Biochemist: The target is a bacterial RNA 2',3'-cyclic phosphodiesterase: MRTFIAIKLPNEVKELLRSIQTGLDRGFHGVSWVKPESIHLTLKFLGEIDDAKVRAIAAELEKAAQGIGPFNLELESVGAFPNARAPRVLWAGIKENPELARLQQNIEKSLVSIGFEAEDRPFTPHLTLCRIKSAEDGRSLGKLLSESRVEAKAAFPVSSFAFIKSVLKPSGAEYTPIREFALTAQNN

The starting 65-residue minibinder is: SPIIIVDGKEYTVEEAFDLPEELGMTKEQADELFNILLDYAIGVLTEKKLLKKVEEFMEKFRASQ

Modelled complex:
Amino acid sequence: MRTFIAIKLPNEVKELLRSIQTGLDRGFHGVSWVKPESIHLTLKFLGEIDDAKVRAIAAELEKAAQGIGPFNLELESVGAFPNARAPRVLWAGIKENPELARLQQNIEKSLVSIGFEAEDRPFTPHLTLCRIKSAEDGRSLGKLLSESRVEAKAAFPVSSFAFIKSVLKPSGAEYTPIREFALTAQNN
Amino acid sequence: SPIIIVDGKEYTVEEAFDLPEELGMTKEQADELFNILLDYAIGVLTEKKLLKKVEEFMEKFRASQ
């Protein structure tokens, strides 16, 4: 089964992301917009795993959640990869947050102990808005982004994260939570 | 940063988006390579998995020539 670990977004944030996508879409054939209901803040992709590993992964994720309480996240801006002149991905950024960084680091460390590969890049939390396969459409969308005052301003609480199964369907990817993990750390 | 090696030449991930035109890939081949590069860009692939998947793709591409 294909799986990943993510923070789910509130409906208000998904609606904001939809309005941003709609404001930028000019009927680009070479741009694949991510469905707002499919947008997650991904902490780690696990790829294809054996069903037999689900229990062990869930146990490590429970450990990763220990010592982390609820926190708030803020959307920051809309950016582009690799750059705004020739974008291949547009994303909404997440303002740096020490608790989010600690959660992500805990997840990485816990899963390495059971054989998962660690990410080599610094964790840069973001929400993917679209993937761009046409260089021409990319240049047009990048110019539109630079000329527009797109604001991805929202704040939202985080009190859990999820271990999620992904299944490809004719209608697109469908996501099913395998397990959710509460962030319940106490000050005592 | 990952460095992709194709025929002894080094490419960054950004530069590798130009490989389909440089090597005359079909649209299907270009789409396959683009999906690999985009998966790295959005964090689906680690650097190590990116390099392995690009190597496997290039072996398949060369075999089709």
């Amino acid at each position: 089964m294909r799986t990943f670990i993510a923070i789910k977004l509130p409906n208000e944030v998904k609606e904001l992301l939809r309005s941003i996508q709609t404001g930028l879409d000019r009927g680009f054939h070479g741009v694949s917009w991510v469905k707002p209901e499919s947008i997650h803040l991904t902490l780690k992709f696990l790829g294809e795993i054996d069903d037999a590993k689900v229990r062990a992964i869930a146990a490590e994720l429970e450990k990763a959640a220990q010592g982390i309480g609820p926190f708030n996240l803020e959307l920051e801006s809309v950016g582009a990869f690799p750059n705004a002149r020739a974008p291949r991905v547009l994303w909404a950024g997440i303002k740096e947050n020490p608790e989010l960084a600690r959660l992500q680091q805990n997840i990485e460390k816990s899963l390495v102990s059971i054989g998962f590969e660690a990410e080599d890049r610094p964790f840069t939390p973001h929400l993917t808005l679209c993937r761009i396969k046409s260089a021409e459409d990319g240049r047009s969308l990048g110019k539109l982004l630079s000329e527009s005052r797109v604001e991805a301003k929202a704040a939202f609480p985080v009190s859990s994260f999820a271990f999620i199964k992904s299944v490809l369907k004719p209608s697109g990817a469908e996501y099913t939570p395998i397990r959710e993990f509460a962030l319940t750390a106490q000050n005592n | 940063s990952p460095i992709i090696i194709v025929d002894g030449k080094e490419y960054t991930v950004e530069e590798a988006f130009d490989l389909p035109e440089e090597l005359g890939m079909t649209k299907e081949q270009a789409d396959e390579l683009f999906n690999i590069l985009l998966d790295y860009a959005i964090g689906v692939l680690t650097e190590k998995k990116l390099l392995k998947k690009v190597e496997e793709f290039m072996e398949k591409f060369r075999a089709s020539q």

Where do they meet?

Structural biologist: On target strands carrying hydrophobic Phe45, Phe81 and Val89 and basic Arg88 and Arg131, with loops contributing Pro82, Asn83, Lys133 and the charged stretch from Glu117 to Arg121. The binder's second helix and following loop make most of the contact. All structures and binding changes here are computed, with nothing measured.

Biochemist: If p.Thr46Lys goes into the binder, what happens to binding?

Structural biologist: Predicted binding decreases. Loop residue Thr46 packs against target Glu117 and hydrogen-bonds to it. Lysine offers a complementary charge, yet the complex cannot be placed reliably, so a short hydroxyl side chain may fit better.

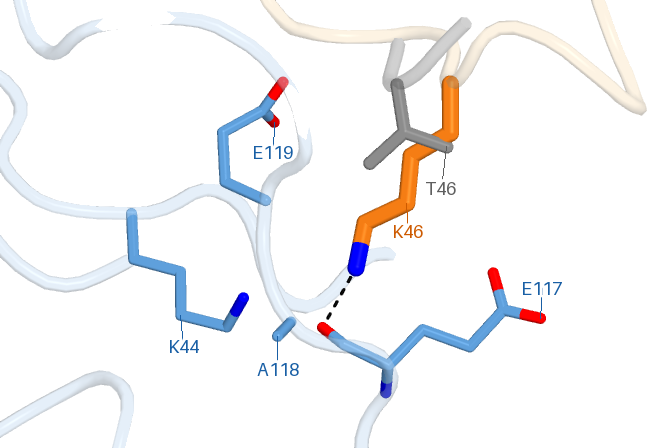
The p.Thr46Lys site near target Glu117 and Glu119, with the old side chain gray, the new one orange and target residues blue. Here and below, any dashes link polar atoms that lie close in one sampled model; only those that persist from model to model count as bonds in the text.

Biochemist: Quick sanity check on p.Phe17Ile: gain, loss, or wash?

Structural biologist: A large predicted loss. Phe17, in the first helix, lies against target Arg88, and isoleucine leaves the binding mode uncertain. Aromatic rings pair well with arginine, which a branched aliphatic group may not reproduce.

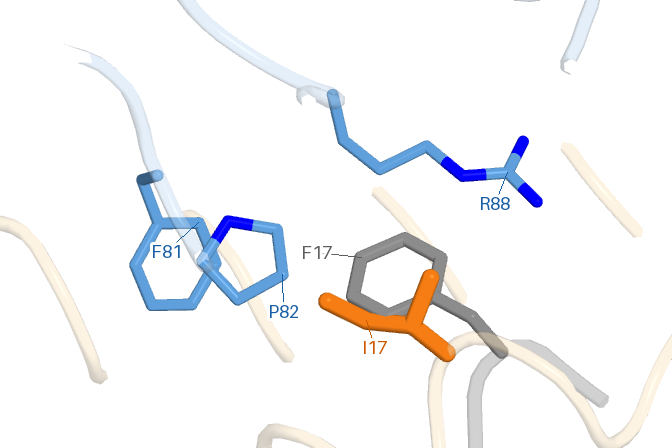
The p.Phe17Ile site with target Phe81, Pro82 and Arg88.

Biochemist: How does p.Phe17Tyr affect the thermodynamic favourability of binding?

Structural biologist: It goes down sharply in the model. Tyrosine keeps a ring to offer target Arg88, but no dependable arrangement emerges in this sequence, so contacts cannot explain the drop.

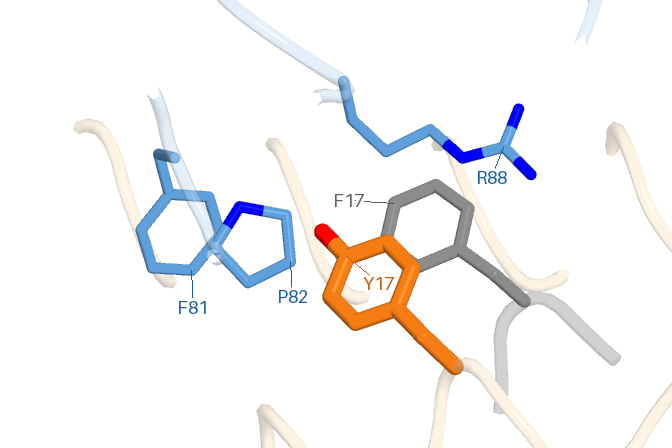
The p.Phe17Tyr site with target Phe81, Pro82 and Arg88.

Biochemist: Does p.Tyr40Leu + p.Ile42Arg + p.Val44Gly favour binding or disfavour it?

Structural biologist: It strongly disfavours predicted binding. Around the second helix's end, Tyr40 normally meets target Arg121, Ile42 meets Val89 and Val44 meets Phe45. The variant has no trustworthy placement. Stripping hydrophobic bulk and adding charge could both hurt, but the effects are inseparable.

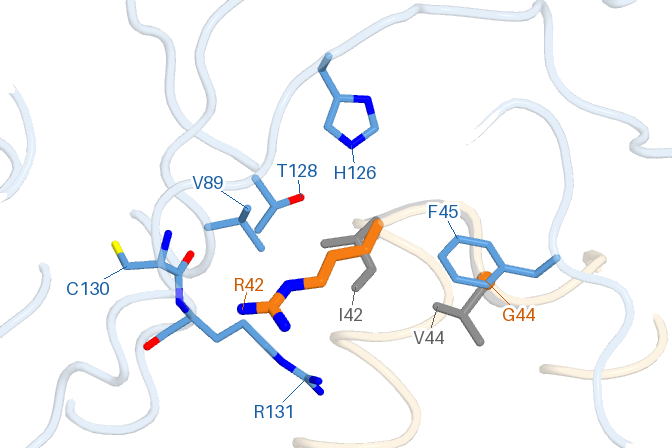
The p.Ile42Arg and p.Val44Gly changes laid onto the parent's pose, near target Phe45, Val89 and Arg131.

Biochemist: Would you expect p.Leu38Met to help the binder engage?

Structural biologist: Yes, it should help, and this becomes the parent sequence. Leu38, in the second helix, touches target Arg88 and Arg131; methionine also reaches Val89, perhaps through its flexibility. Elsewhere, binder Val13 meets target Phe81 and binder Asp31 pairs with target Lys133, while binder Asn35 and Asp39 lose their polar links.

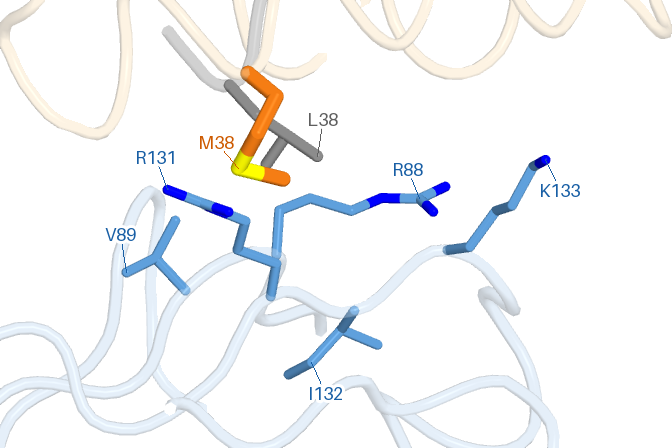
The p.Leu38Met site with target Arg88, Val89 and Arg131.

Biochemist: Suppose someone swapped in p.Ile42Val + p.Leu45Met. Would that be an upgrade?

Structural biologist: No, a predicted downgrade. Valine keeps target Val89 and adds Arg131, but Met45 loses the backbone hydrogen bond that Leu45 makes to target Arg121. A salt bridge from binder Lys49 to target Glu117 also disappears. Those polar losses may outweigh the added packing.

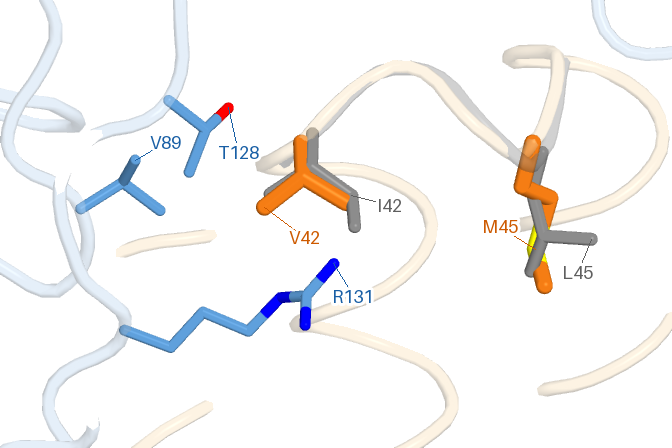
The p.Ile42Val + p.Leu45Met design near target Val89, Thr128 and Arg131.

Biochemist: What happens to binding with p.Phe34Leu?

Structural biologist: Computed binding increases, making this the parent sequence. Phe34, in the second helix, contacts target Ile132 and Lys133; leucine keeps only Lys133. However, binder Phe17 gains target Phe81 and Pro82, and binder Asp39 regains its salt bridge with target Arg131, though Asp31 loses its own. The smaller side chain may let the helices settle better.

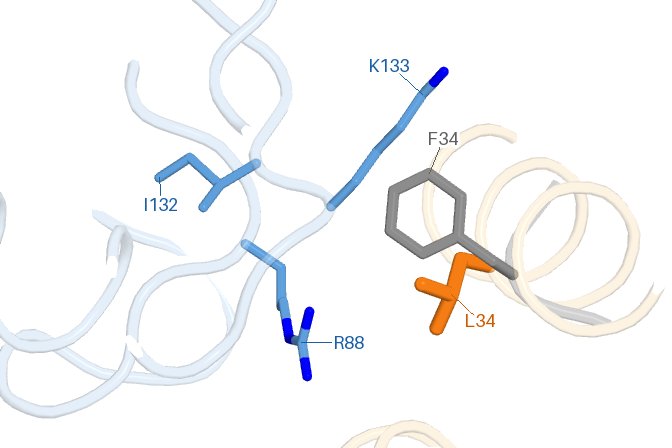
The p.Phe34Leu site with target Arg88, Ile132 and Lys133.

Biochemist: And p.Leu45Phe + p.Lys48Val: gain, loss, or wash?

Structural biologist: A modelled loss. Binder position 45 keeps its backbone bond to target Arg121. In the third helix, Lys48 only grazes target Glu117, as does valine, which also brushes Asp120. Removing positive charge near these acids might matter, but the contacts explain little.

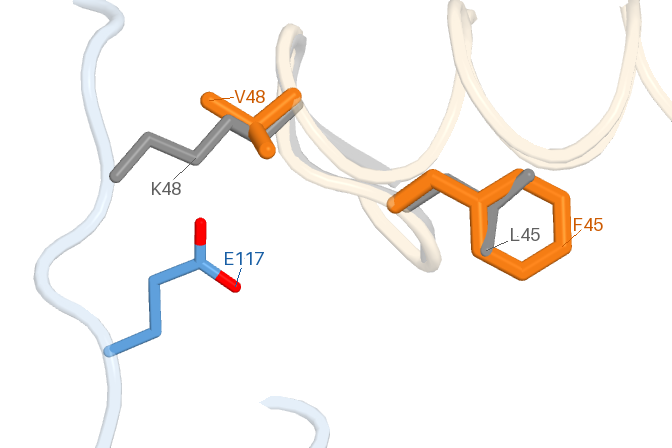
The p.Leu45Phe + p.Lys48Val design near target Glu117.

Biochemist: How does binding favourability respond to p.Phe17Leu + p.Leu34Phe + p.Leu45Met?

Structural biologist: It is predicted to fall steeply. Leu17 retains target Arg88 but loses Phe81 and Pro82. Phe34 spreads beyond target Lys133 to Arg88, Arg131 and Ile132, and Met45 keeps the backbone bond. Losing the ring at 17 is a plausible cause, though the design also reverses the helpful mutation at 34.

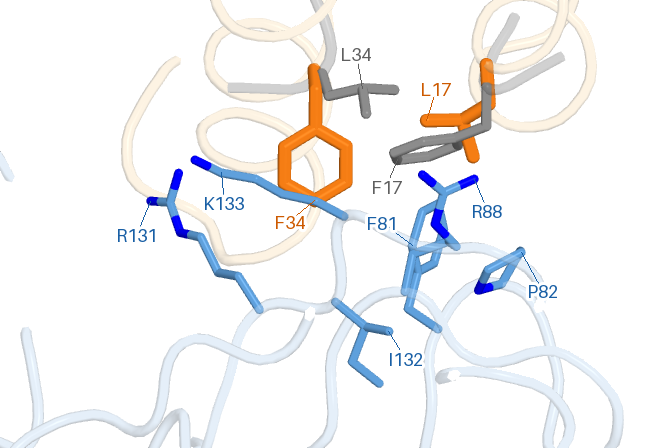
The p.Phe17Leu and p.Leu34Phe sites with target Phe81, Pro82, Arg88 and Lys133.

Biochemist: Is binding favoured or disfavoured by p.Met38Ile + p.Lys49Gln?

Structural biologist: Favoured in the prediction, so both enter the parent sequence. Ile38 keeps target Val89 and Arg131 but releases Arg88, while position 49 skims target Glu117 before and after. Binder Asn35 recovers its hydrogen bond to target Lys133, and the first helix loses some packing. Neither mutation can take sole credit.

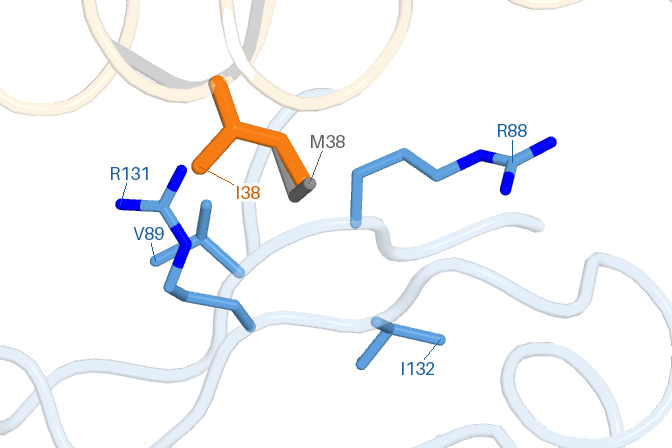
The p.Met38Ile site with target Arg88, Val89 and Arg131.

Biochemist: Should p.Val44Tyr help engagement?

Structural biologist: No, predicted engagement seems unaffected, so valine stays. Tyrosine preserves this loop's contact with target Phe45 and adds Thr42. There is apparently room for a ring, without a clear benefit.

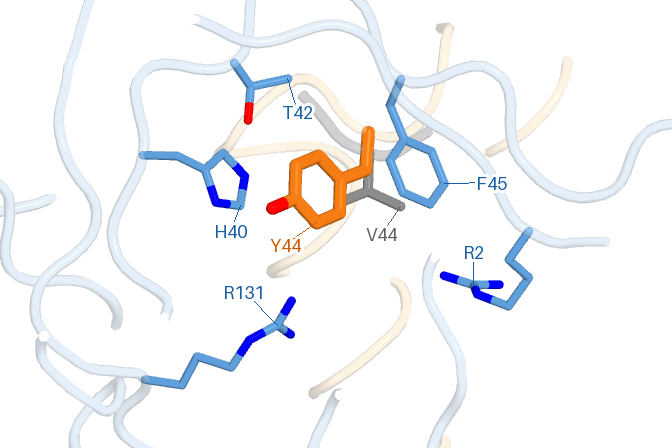
The p.Val44Tyr site with target Thr42 and Phe45.

Biochemist: Would swapping in p.Leu34Met be an upgrade?

Structural biologist: No, a major computed downgrade. Leucine rests against target Lys133, whereas methionine hardly reaches it or Arg88. Binder Asn35 also loses its bond to that lysine. Leucine's compact, branched shape may support this patch better.

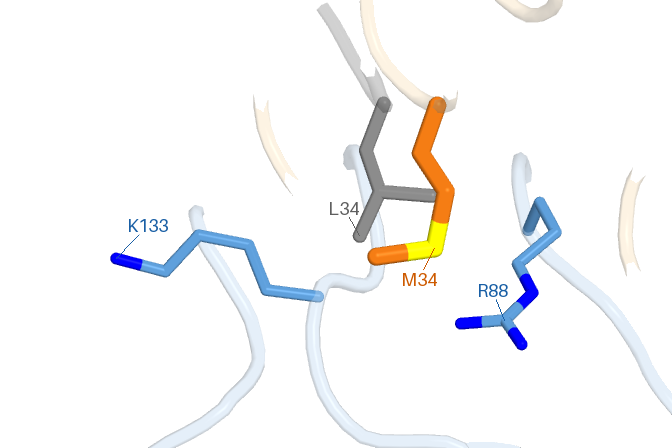
The p.Leu34Met site with target Arg88 and Lys133.

Biochemist: If we introduce p.Asp39Arg + p.Ile42Gln + p.Gln49Met, what does binding do?

Structural biologist: It decreases greatly in the model, and the complex has no reliable geometry. Arginine replaces Asp39's salt bridge to target Arg131 with a like charge, and glutamine puts a polar group where Ile42 covers target Val89. Either could be costly; Gln49 makes only marginal contact.

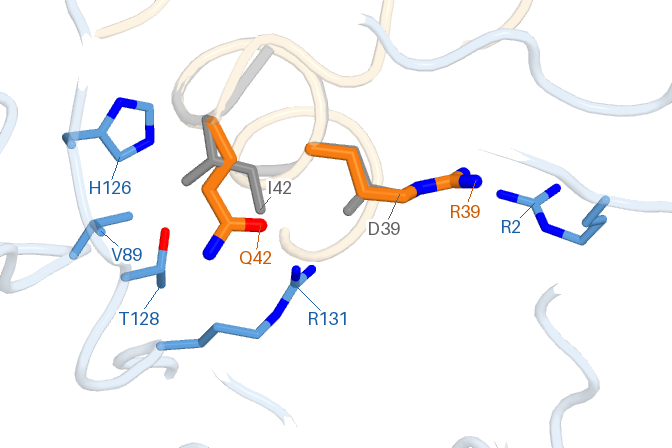
The p.Asp39Arg and p.Ile42Gln changes laid onto the parent's pose, near target Val89 and Arg131.

Biochemist: Gain, loss, or wash for p.Gly43Tyr?

Structural biologist: A heavy predicted loss. This loop glycine sits lightly against target Phe45 and Arg121. Tyrosine contacts target Thr42, Arg121, Phe123 and His126 and hydrogen-bonds to the Thr124 backbone. But binder Glu14 lets go of target Pro82 and Asn83, and binder Leu34 leaves target Lys133. The bulk may shift the whole binder.

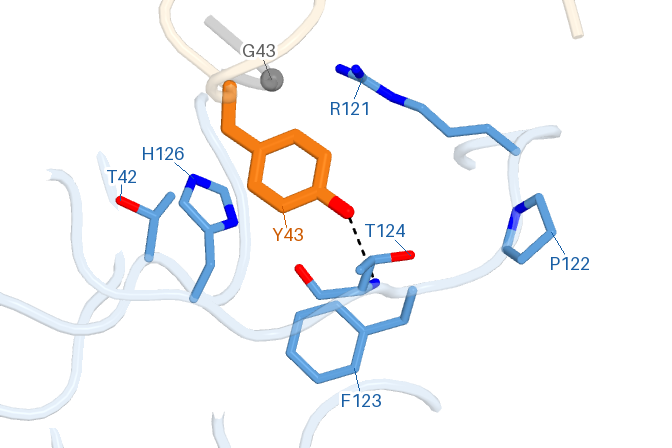
The p.Gly43Tyr site with target Thr42, Arg121, Phe123, Thr124 and His126.

Biochemist: What does p.Glu14Gln + p.Asn35Phe do to the favourability of binding?

Structural biologist: The predicted favourability drops markedly. In the first helix, Gln14 keeps target Pro82 but loses glutamate's hydrogen bond to Asn83. Phe35 merely leans on target Arg131 and Lys133, to which asparagine hydrogen-bonds. Packing seems a poor substitute for these polar interactions.

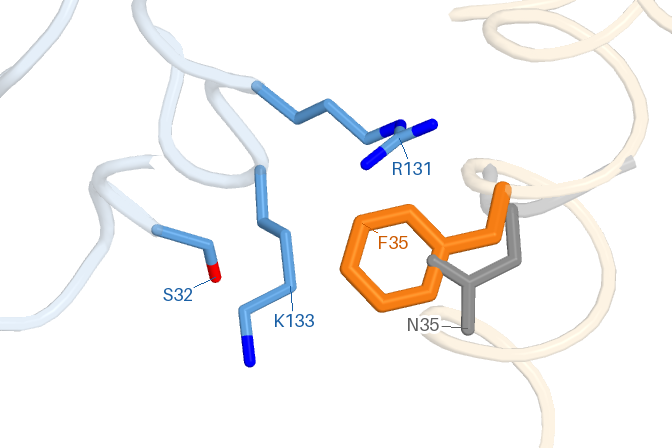
The p.Asn35Phe site with target Ser32, Arg131 and Lys133.

Biochemist: Does p.Phe17Tyr + p.Asn35Asp + p.Glu47Asp favour binding or disfavour it?

Structural biologist: It favours modelled binding, and all three are kept. Asp35 turns the hydrogen bonds with target Arg131 and Lys133 into salt bridges, a plausible source of the gain, though untested alone. Tyr17 keeps target Arg88 and adds Pro82, so tyrosine's earlier cost seems to depend on context. Asp47 remains near a like charge, target Asp120, and now also approaches Glu119.

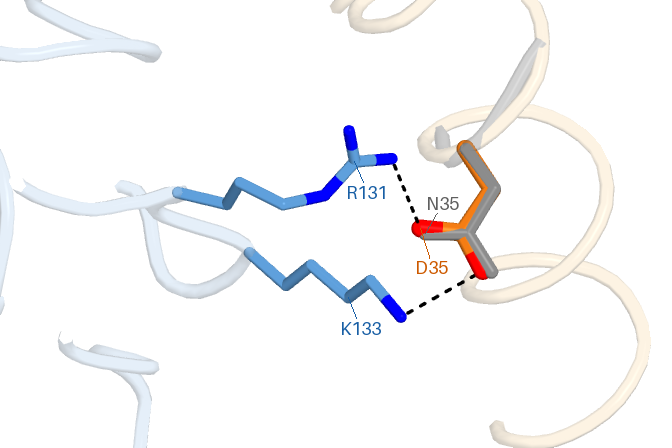
The p.Asn35Asp site with target Arg131 and Lys133.

Biochemist: Which design comes out best overall?

Structural biologist: That last one, predicted to bind far better than the start, with a confidently modelled interface. It carries p.Phe17Tyr + p.Phe34Leu + p.Asn35Asp + p.Leu38Ile + p.Glu47Asp + p.Lys49Gln: SPIIIVDGKEYTVEEAYDLPEELGMTKEQADELLDILIDYAIGVLTDKQLLKKVEEFMEKFRASQ

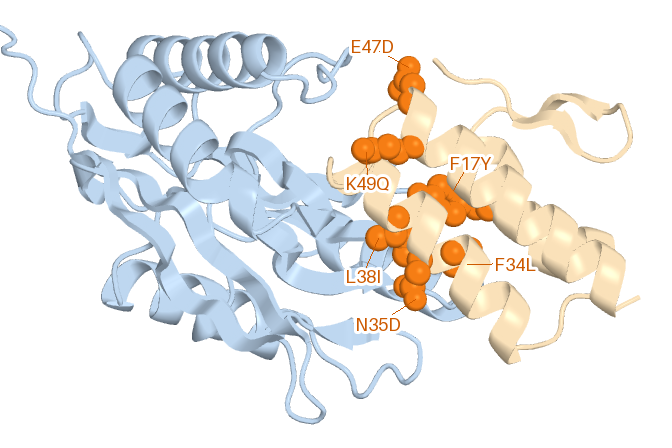
The final complex, with the target pale blue, the binder pale orange and side chains differing from the start as orange spheres.

Biochemist: So what does this target want from a binder?

Structural biologist: The predictions favour acids at binder positions 35 and 39 facing target Arg131 and Lys133, supported by leucine at 34 and isoleucine or methionine at 38. They favour an aromatic ring at 17 against target Arg88, with phenylalanine versus tyrosine depending on context. The best design also keeps Glu14 bonded to target Asn83, hydrophobic Ala41, Ile42 and Val44 against target Phe81, Val89 and Phe45, and backbone bonds from Tyr40 and Leu45 to target Arg121. Threonine at 46 suits target Glu117.

They argue against aliphatic residues at 17, methionine at 34, tyrosine in place of Gly43 and lysine at 46. Polar or charged residues at 42 and positive charge at 39 also look risky, though these appear only in combinations. Extra local contact is not enough, especially when it costs interactions elsewhere.